Q: The target is a bacterial polymerase nucleotidyl transferase domain-containing protein.

Target sequence: MFMPDTLTILRELKQLLQTHFHDDIQDVVLFGSQAAGSARKDSDYDVLIILNKDNYDWKYREHICHLIYELEIEYDILIDMHIISTYELAHTLRGAQPIFINAIRQGIYA

Starting minibinder: NPLTPREKEIILNTEEIILLIHAIVTAIKGFKELLAEAKAAGDKEEIERVLRDAIGPLKFLKTKLRETLEELLEAEAAQ

Computed backbone of the complex, before any changes:
Amino acid sequence: MFMPDTLTILRELKQLLQTHFHDDIQDVVLFGSQAAGSARKDSDYDVLIILNKDNYDWKYREHICHLIYELEIEYDILIDMHIISTYELAHTLRGAQPIFINAIRQGIYA
Amino acid sequence: NPLTPREKEIILNTEEIILLIHAIVTAIKGFKELLAEAKAAGDKEEIERVLRDAIGPLKFLKTKLRETLEELLEAEAAQ
Repeated sequence: MFMPDTLTILRELKQLLQTHFHDDIQDVVLFGSQAAGSARKDSDYDVLIILNKDNYDWKYREHICHLIYELEIEYDILIDMHIISTYELAHTLRGAQPIFINAIRQGIYA
Repeated sequence: NPLTPREKEIILNTEEIILLIHAIVTAIKGFKELLAEAKAAGDKEEIERVLRDAIGPLKFLKTKLRETLEELLEAEAAQ
């Protein structure tokens, strides 16, 4: 089976999420060692999903997680999913955490 | 949101949450070893089962517990 590059997989993930959640999905961002090119064999893919949505709950996050399982199986990769909204980024202490700030500034965007 | 018929509330303190996170991290490490064995054997059904029924749900539960712990610690710091 032909394996597409990382950016193609990231764009496929964004497209899959937007098919189910439409304009709620603002960005899909790869960060961490896979984005920096320093990943060891079998390193997880750190992925940040930025939502354009005021409120969301754990069931909403679980639905996203289940769609991600399908790509993990298809491409034989492990994804560490992180989810944050534009509201949280702008208005909450969670949005100020370095993990999100660094991913947004230095990540590879789908 | 109201609970569905298959959901129940339980009360966990910070020590219990920390213990569960450690247990989940250990379980995920074990399932990653099983995943590696399944990949080496070319066993697609086992790869799917380990990801869908073990690693995925465990990572999701770990995230839930970690974020809950962070909220509790932030609330304590604000008092």

All structures and binding effects here are computed, not measured.

What happens with the binder substitutions K39W and F60L?

A: K39, in binder helix 2, forms a salt bridge with target D76, while F60, in helix 3, rests against target W58, R61, E62 and C65. The mutant shows a large predicted loss and cannot be placed reliably. Losing either the charge pair or the aromatic surface could be responsible.

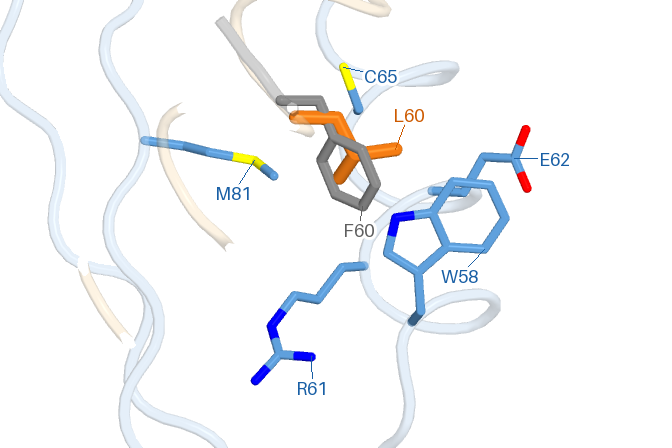
F60L near target W58, R61, E62 and C65, with the old side chain gray, the new one orange and target residues blue. Each close-up shows one of several predicted models, with close polar atoms joined by dashes; the description keeps to bonds found in a majority of the models.

Q: What about E7Y, E48Q and P57I?

A: E7, in helix 1, grazes target K59. In helix 3, E48 lies against target I73 and P57 brushes Y69. The predicted loss is large, with no dependable binding position. These modest contacts do not explain it.

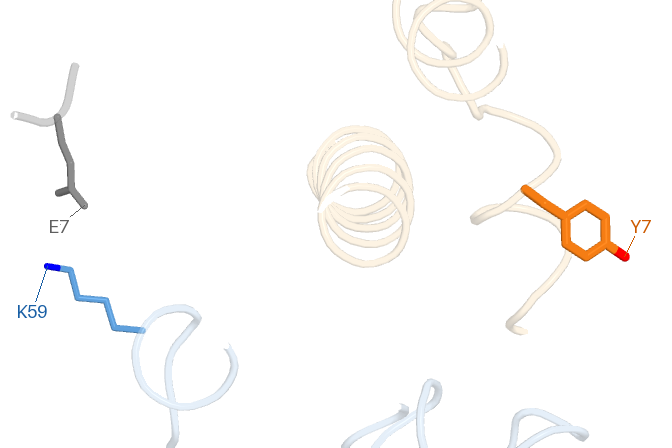
E7Y near target K59, overlaid on the parent's pose.

Q: And L51V, R52E and E67G, all in helix 3?

A: L51 contacts target I73, R52 skims Y69 and I73, and E67 lies against W58 while forming salt bridges with R61 and R94. Together they bring a large predicted loss and an uncertain placement. Glycine cannot form those bridges and may loosen the helix, though the other substitutions could contribute.

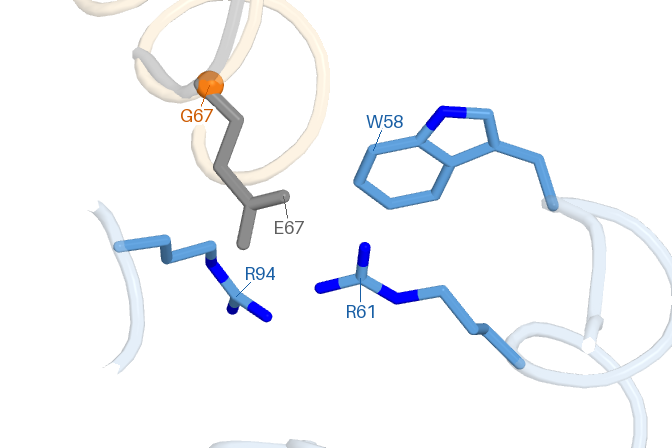
E67G near target W58, R61 and R94, overlaid on the parent's pose.

Q: What does K39W do alone?

A: It replaces the lysine paired with D76 in a target loop. A large predicted loss follows, without a reliable pose. In this sequence, that acidic loop may need a positive partner.

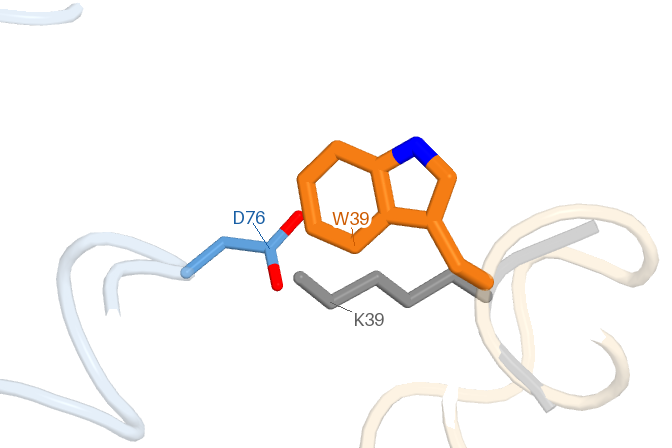
K39W near target D76, overlaid on the parent's pose.

Q: How do P57L, K59N and E67Y fare?

A: P57 brushes target Y69, and E67 pairs with R61 and R94. Binder K59 bridges to target E72 and D80 and hydrogen-bonds to the I79 backbone. This mutant suffers a large predicted loss, its placement unresolved. Neutralizing two charged anchors is a plausible cause.

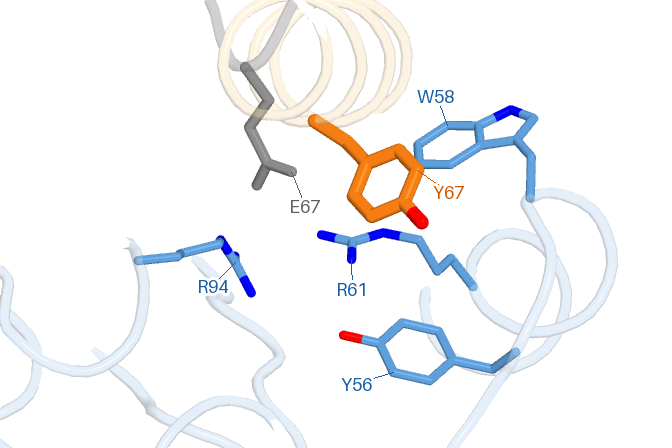
E67Y near target Y56, W58, R61 and R94.

Q: What about K62R with T63N, in helix 3?

A: K62 has no lasting target contact, and T63 leans on target W58. The pair gives a predicted gain and becomes the parent sequence. R62 forms a salt bridge with target D80, N63 hydrogen-bonds to the M81 backbone, and binder K59 trades E72 for D44. Arginine's reach and asparagine's amide may both suit this target strand, but neither is tested alone.

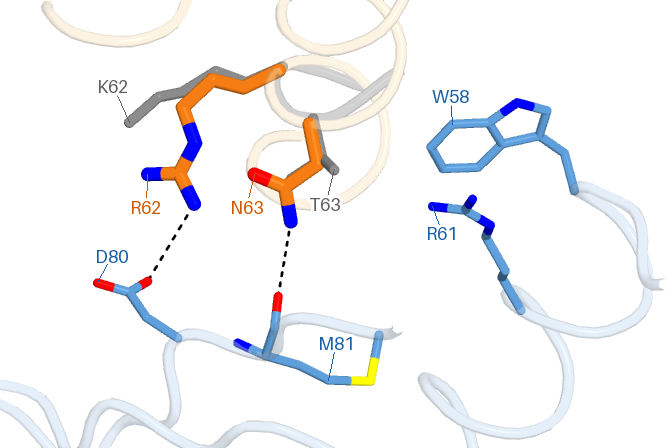
T63N and K62R near target W58, R61, D80 and M81.

Q: And E48M with E67L?

A: E48 touches target I73, while E67 meets W58, R61 and R94. The result is a large predicted loss, with no trustworthy pose. Leucine cannot pair with the arginines, which may matter, though the methionine's effect is not separable.

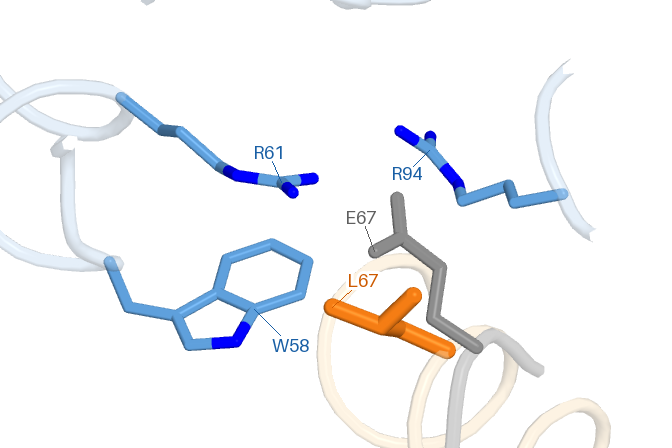
E67L near target W58, R61 and R94, overlaid on the parent's pose.

Q: What does L51I do?

A: L51 sits against I73 on a target helix. Isoleucine yields a predicted gain and is carried forward. It contacts target Y69, E72, I73 and L78, and binder I55 now reaches L78 too. Branching nearer the backbone probably fits this largely hydrophobic patch between helix and strand more closely.

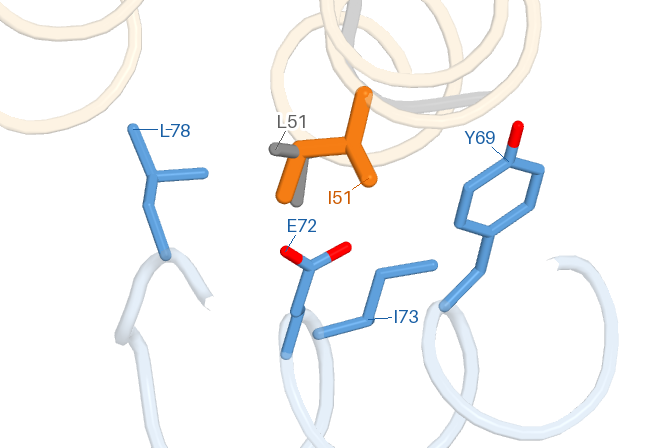
L51I near target Y69, E72, I73 and L78.

Q: How about K39W, K44R and R66I together?

A: K39 pairs with target D76, whereas K44 and R66, in helix 3, make no stable target contact. A predicted gain puts all three into the parent sequence. W39 lies against target D42, D76 and I77. R44 bridges to D76 and hydrogen-bonds to the I73 backbone, while I66 stays unengaged.

Arginine may take over the lysine's charge pairing, freeing tryptophan to cover the loops. That would explain why K39W alone fares differently, although the parent sequence also differs between those mutants.

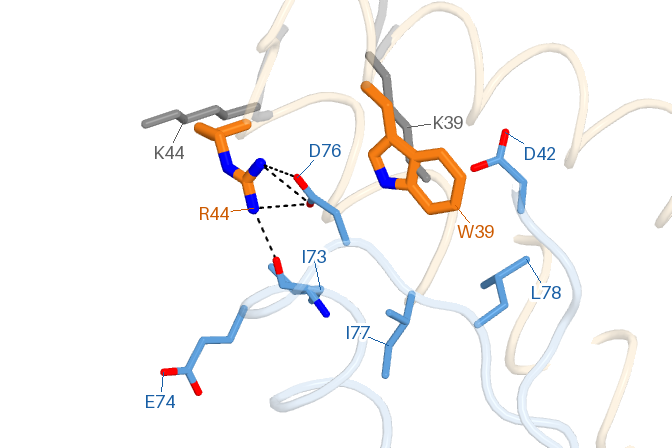
K39W and K44R near target D42, I73, D76 and I77.

Q: What follows from R52M and K64Q?

A: R52 now rests on target I73, and K64, also in helix 3, on W58. There is a predicted loss. M52 touches target Y69 and I73, and Q64 hydrogen-bonds to R61, but binder K59 loses its bond to the I79 backbone and E67 leaves W58. The new contacts apparently fail to compensate, and shedding two positive charges may hurt against this acidic surface.

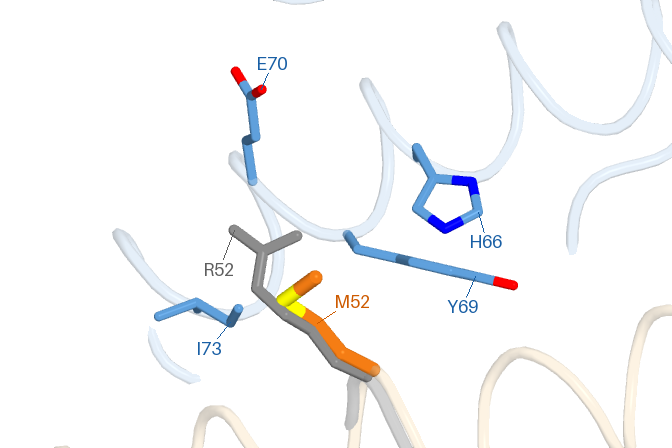
R52M near target H66, Y69, E70 and I73.

Q: And W39K, E48D and R52Q?

A: W39 covers target D42, D76 and I77, while E48 and R52 contact I73. The combination produces a predicted loss. K39 restores its bridge to D76, D48 keeps I73, and Q52 touches Y69 and I73. Binder P57 settles against target Y69 as I51 loses it. Reduced loop coverage or the shift around Y69 could be the cost.

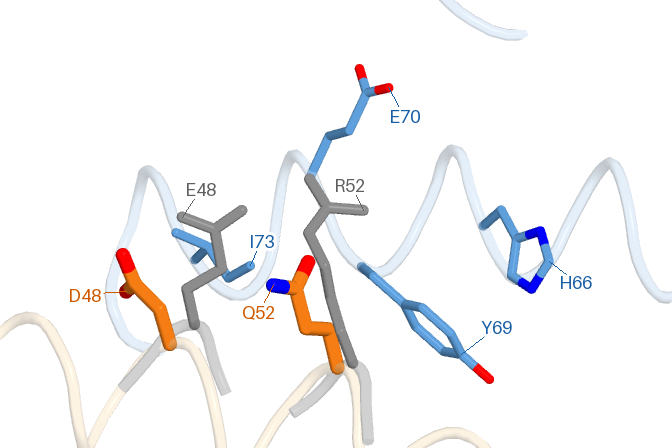
R52Q and E48D near target H66, Y69, E70 and I73.

Q: What about P57H?

A: P57 only brushes target Y69. Histidine causes a large predicted loss and leaves the pose uncertain. Proline may shape helix 3 beside G56, whose backbone hydrogen-bonds to target Y69, or larger residues may not fit. Either reading agrees with the mutants containing P57I and P57L.

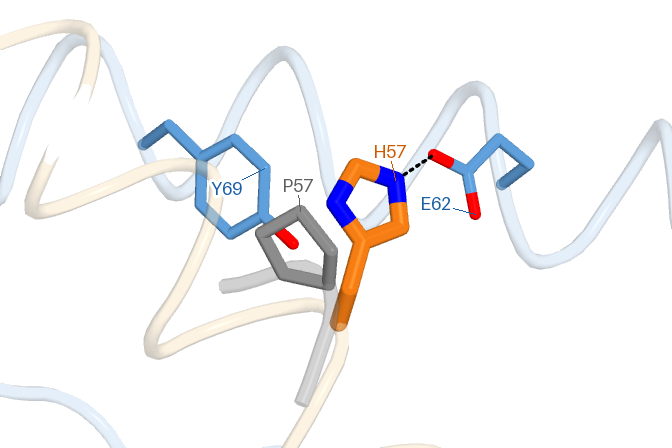
P57H near target E62 and Y69.

Q: How do E48F and E70L fare?

A: E48 contacts target I73, and E70, farther along helix 3, grazes Q97. The predicted loss is large. F48 still meets I73 and L70 still grazes Q97, so the contacts offer no explanation.

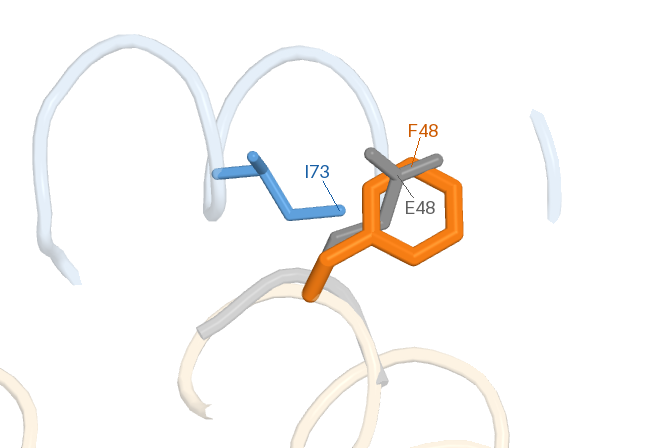
E48F near target I73.

Q: What about L35E, R52K and E70Q?

A: L35, in helix 2, rests on target L78, R52 touches I73, and E70 skims Q97. This mutant has a large predicted loss and no settled placement. A carboxylate against hydrophobic L78, amid acidic target residues, is a likely liability, though it is not isolated.

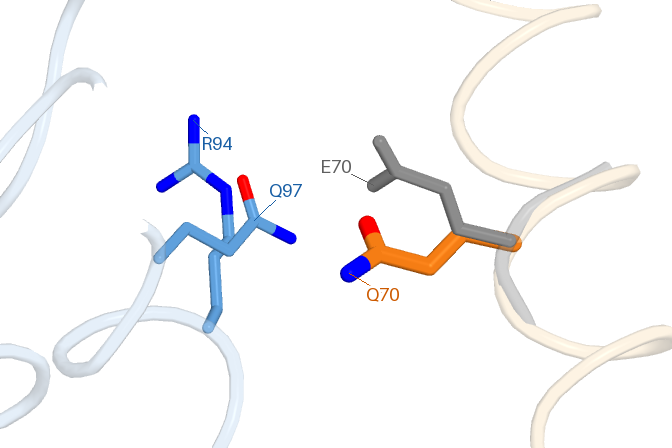
E70Q near target R94 and Q97, overlaid on the parent's pose.

Q: And I47M with F60L?

A: I47, in helix 3, just reaches target D76, while F60 spans W58, R61, E62 and C65. These give a predicted loss. M47 remains marginal, and L60 keeps only W58 and E62. Binder N63 gains target W58, but W39 loses I77 and G56 loses its bond to Y69. Leucine probably covers too little of the target helix.

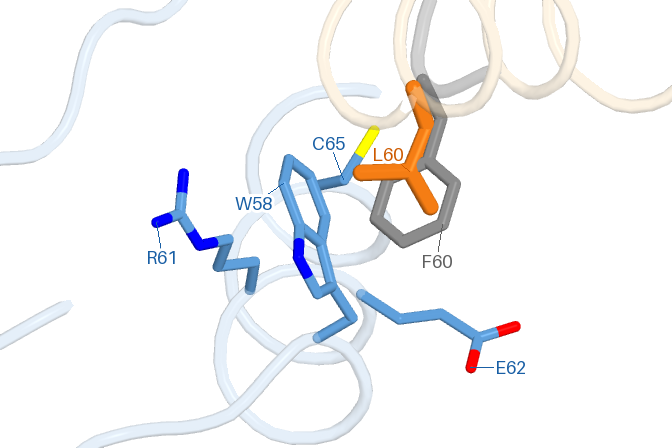
F60L near target W58, R61, E62 and C65.

Q: What do R44K and E70K do?

A: R44 holds target D76 and the I73 backbone, and E70 lies near Q97. A large predicted loss results, with no reliable pose. Lysine may not reproduce arginine's paired interactions, which could matter once position 39 is tryptophan. K70 might also be repelled by target R94.

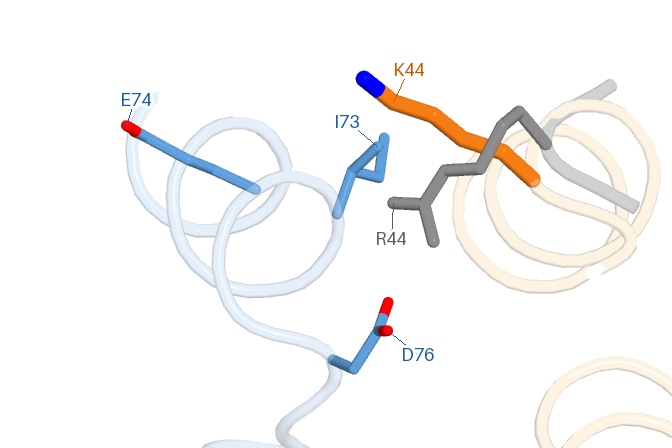
R44K near target I73, E74 and D76, overlaid on the parent's pose.

Q: Which design is best overall?

A: The one carrying K39W, K44R, L51I, K62R, T63N and R66I. It has a confidently modelled interface and a large predicted gain over the start.

Final sequence: NPLTPREKEIILNTEEIILLIHAIVTAIKGFKELLAEAWAAGDREEIERVIRDAIGPLKFLRNKLIETLEELLEAEAAQ

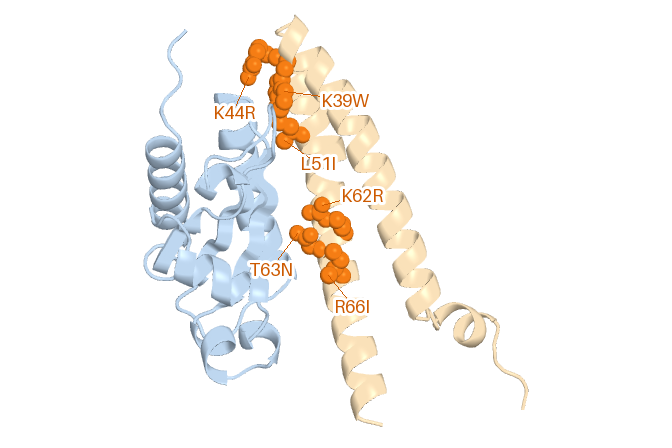
The final complex, with the target pale blue, the binder pale orange and side chains differing from the start as orange spheres.

Q: What does this target want from a binder?

A: The predictions favor positive side chains facing its aspartates: binder K32 and K59 at D44, K59 and R62 at D80, and R44 at D76. Binder E67 supplies the opposite charge for target R61 and R94.

They also favor close hydrophobic contact, with binder L35, I51 and I55 around target L78, I51 reaching Y69 and I73, and aromatic F60 across the helix bearing W58. Binder W39 suits the target loops in the design with R44, and G56 offers its backbone to target Y69.

Avoid histidine at binder position 57, and removing K39 without another partner for target D76. Replacing binder L35, E48, R52, K59, F60, K64, E67 or E70 also accompanies predicted losses, but only in combined mutants, so their individual importance is less certain.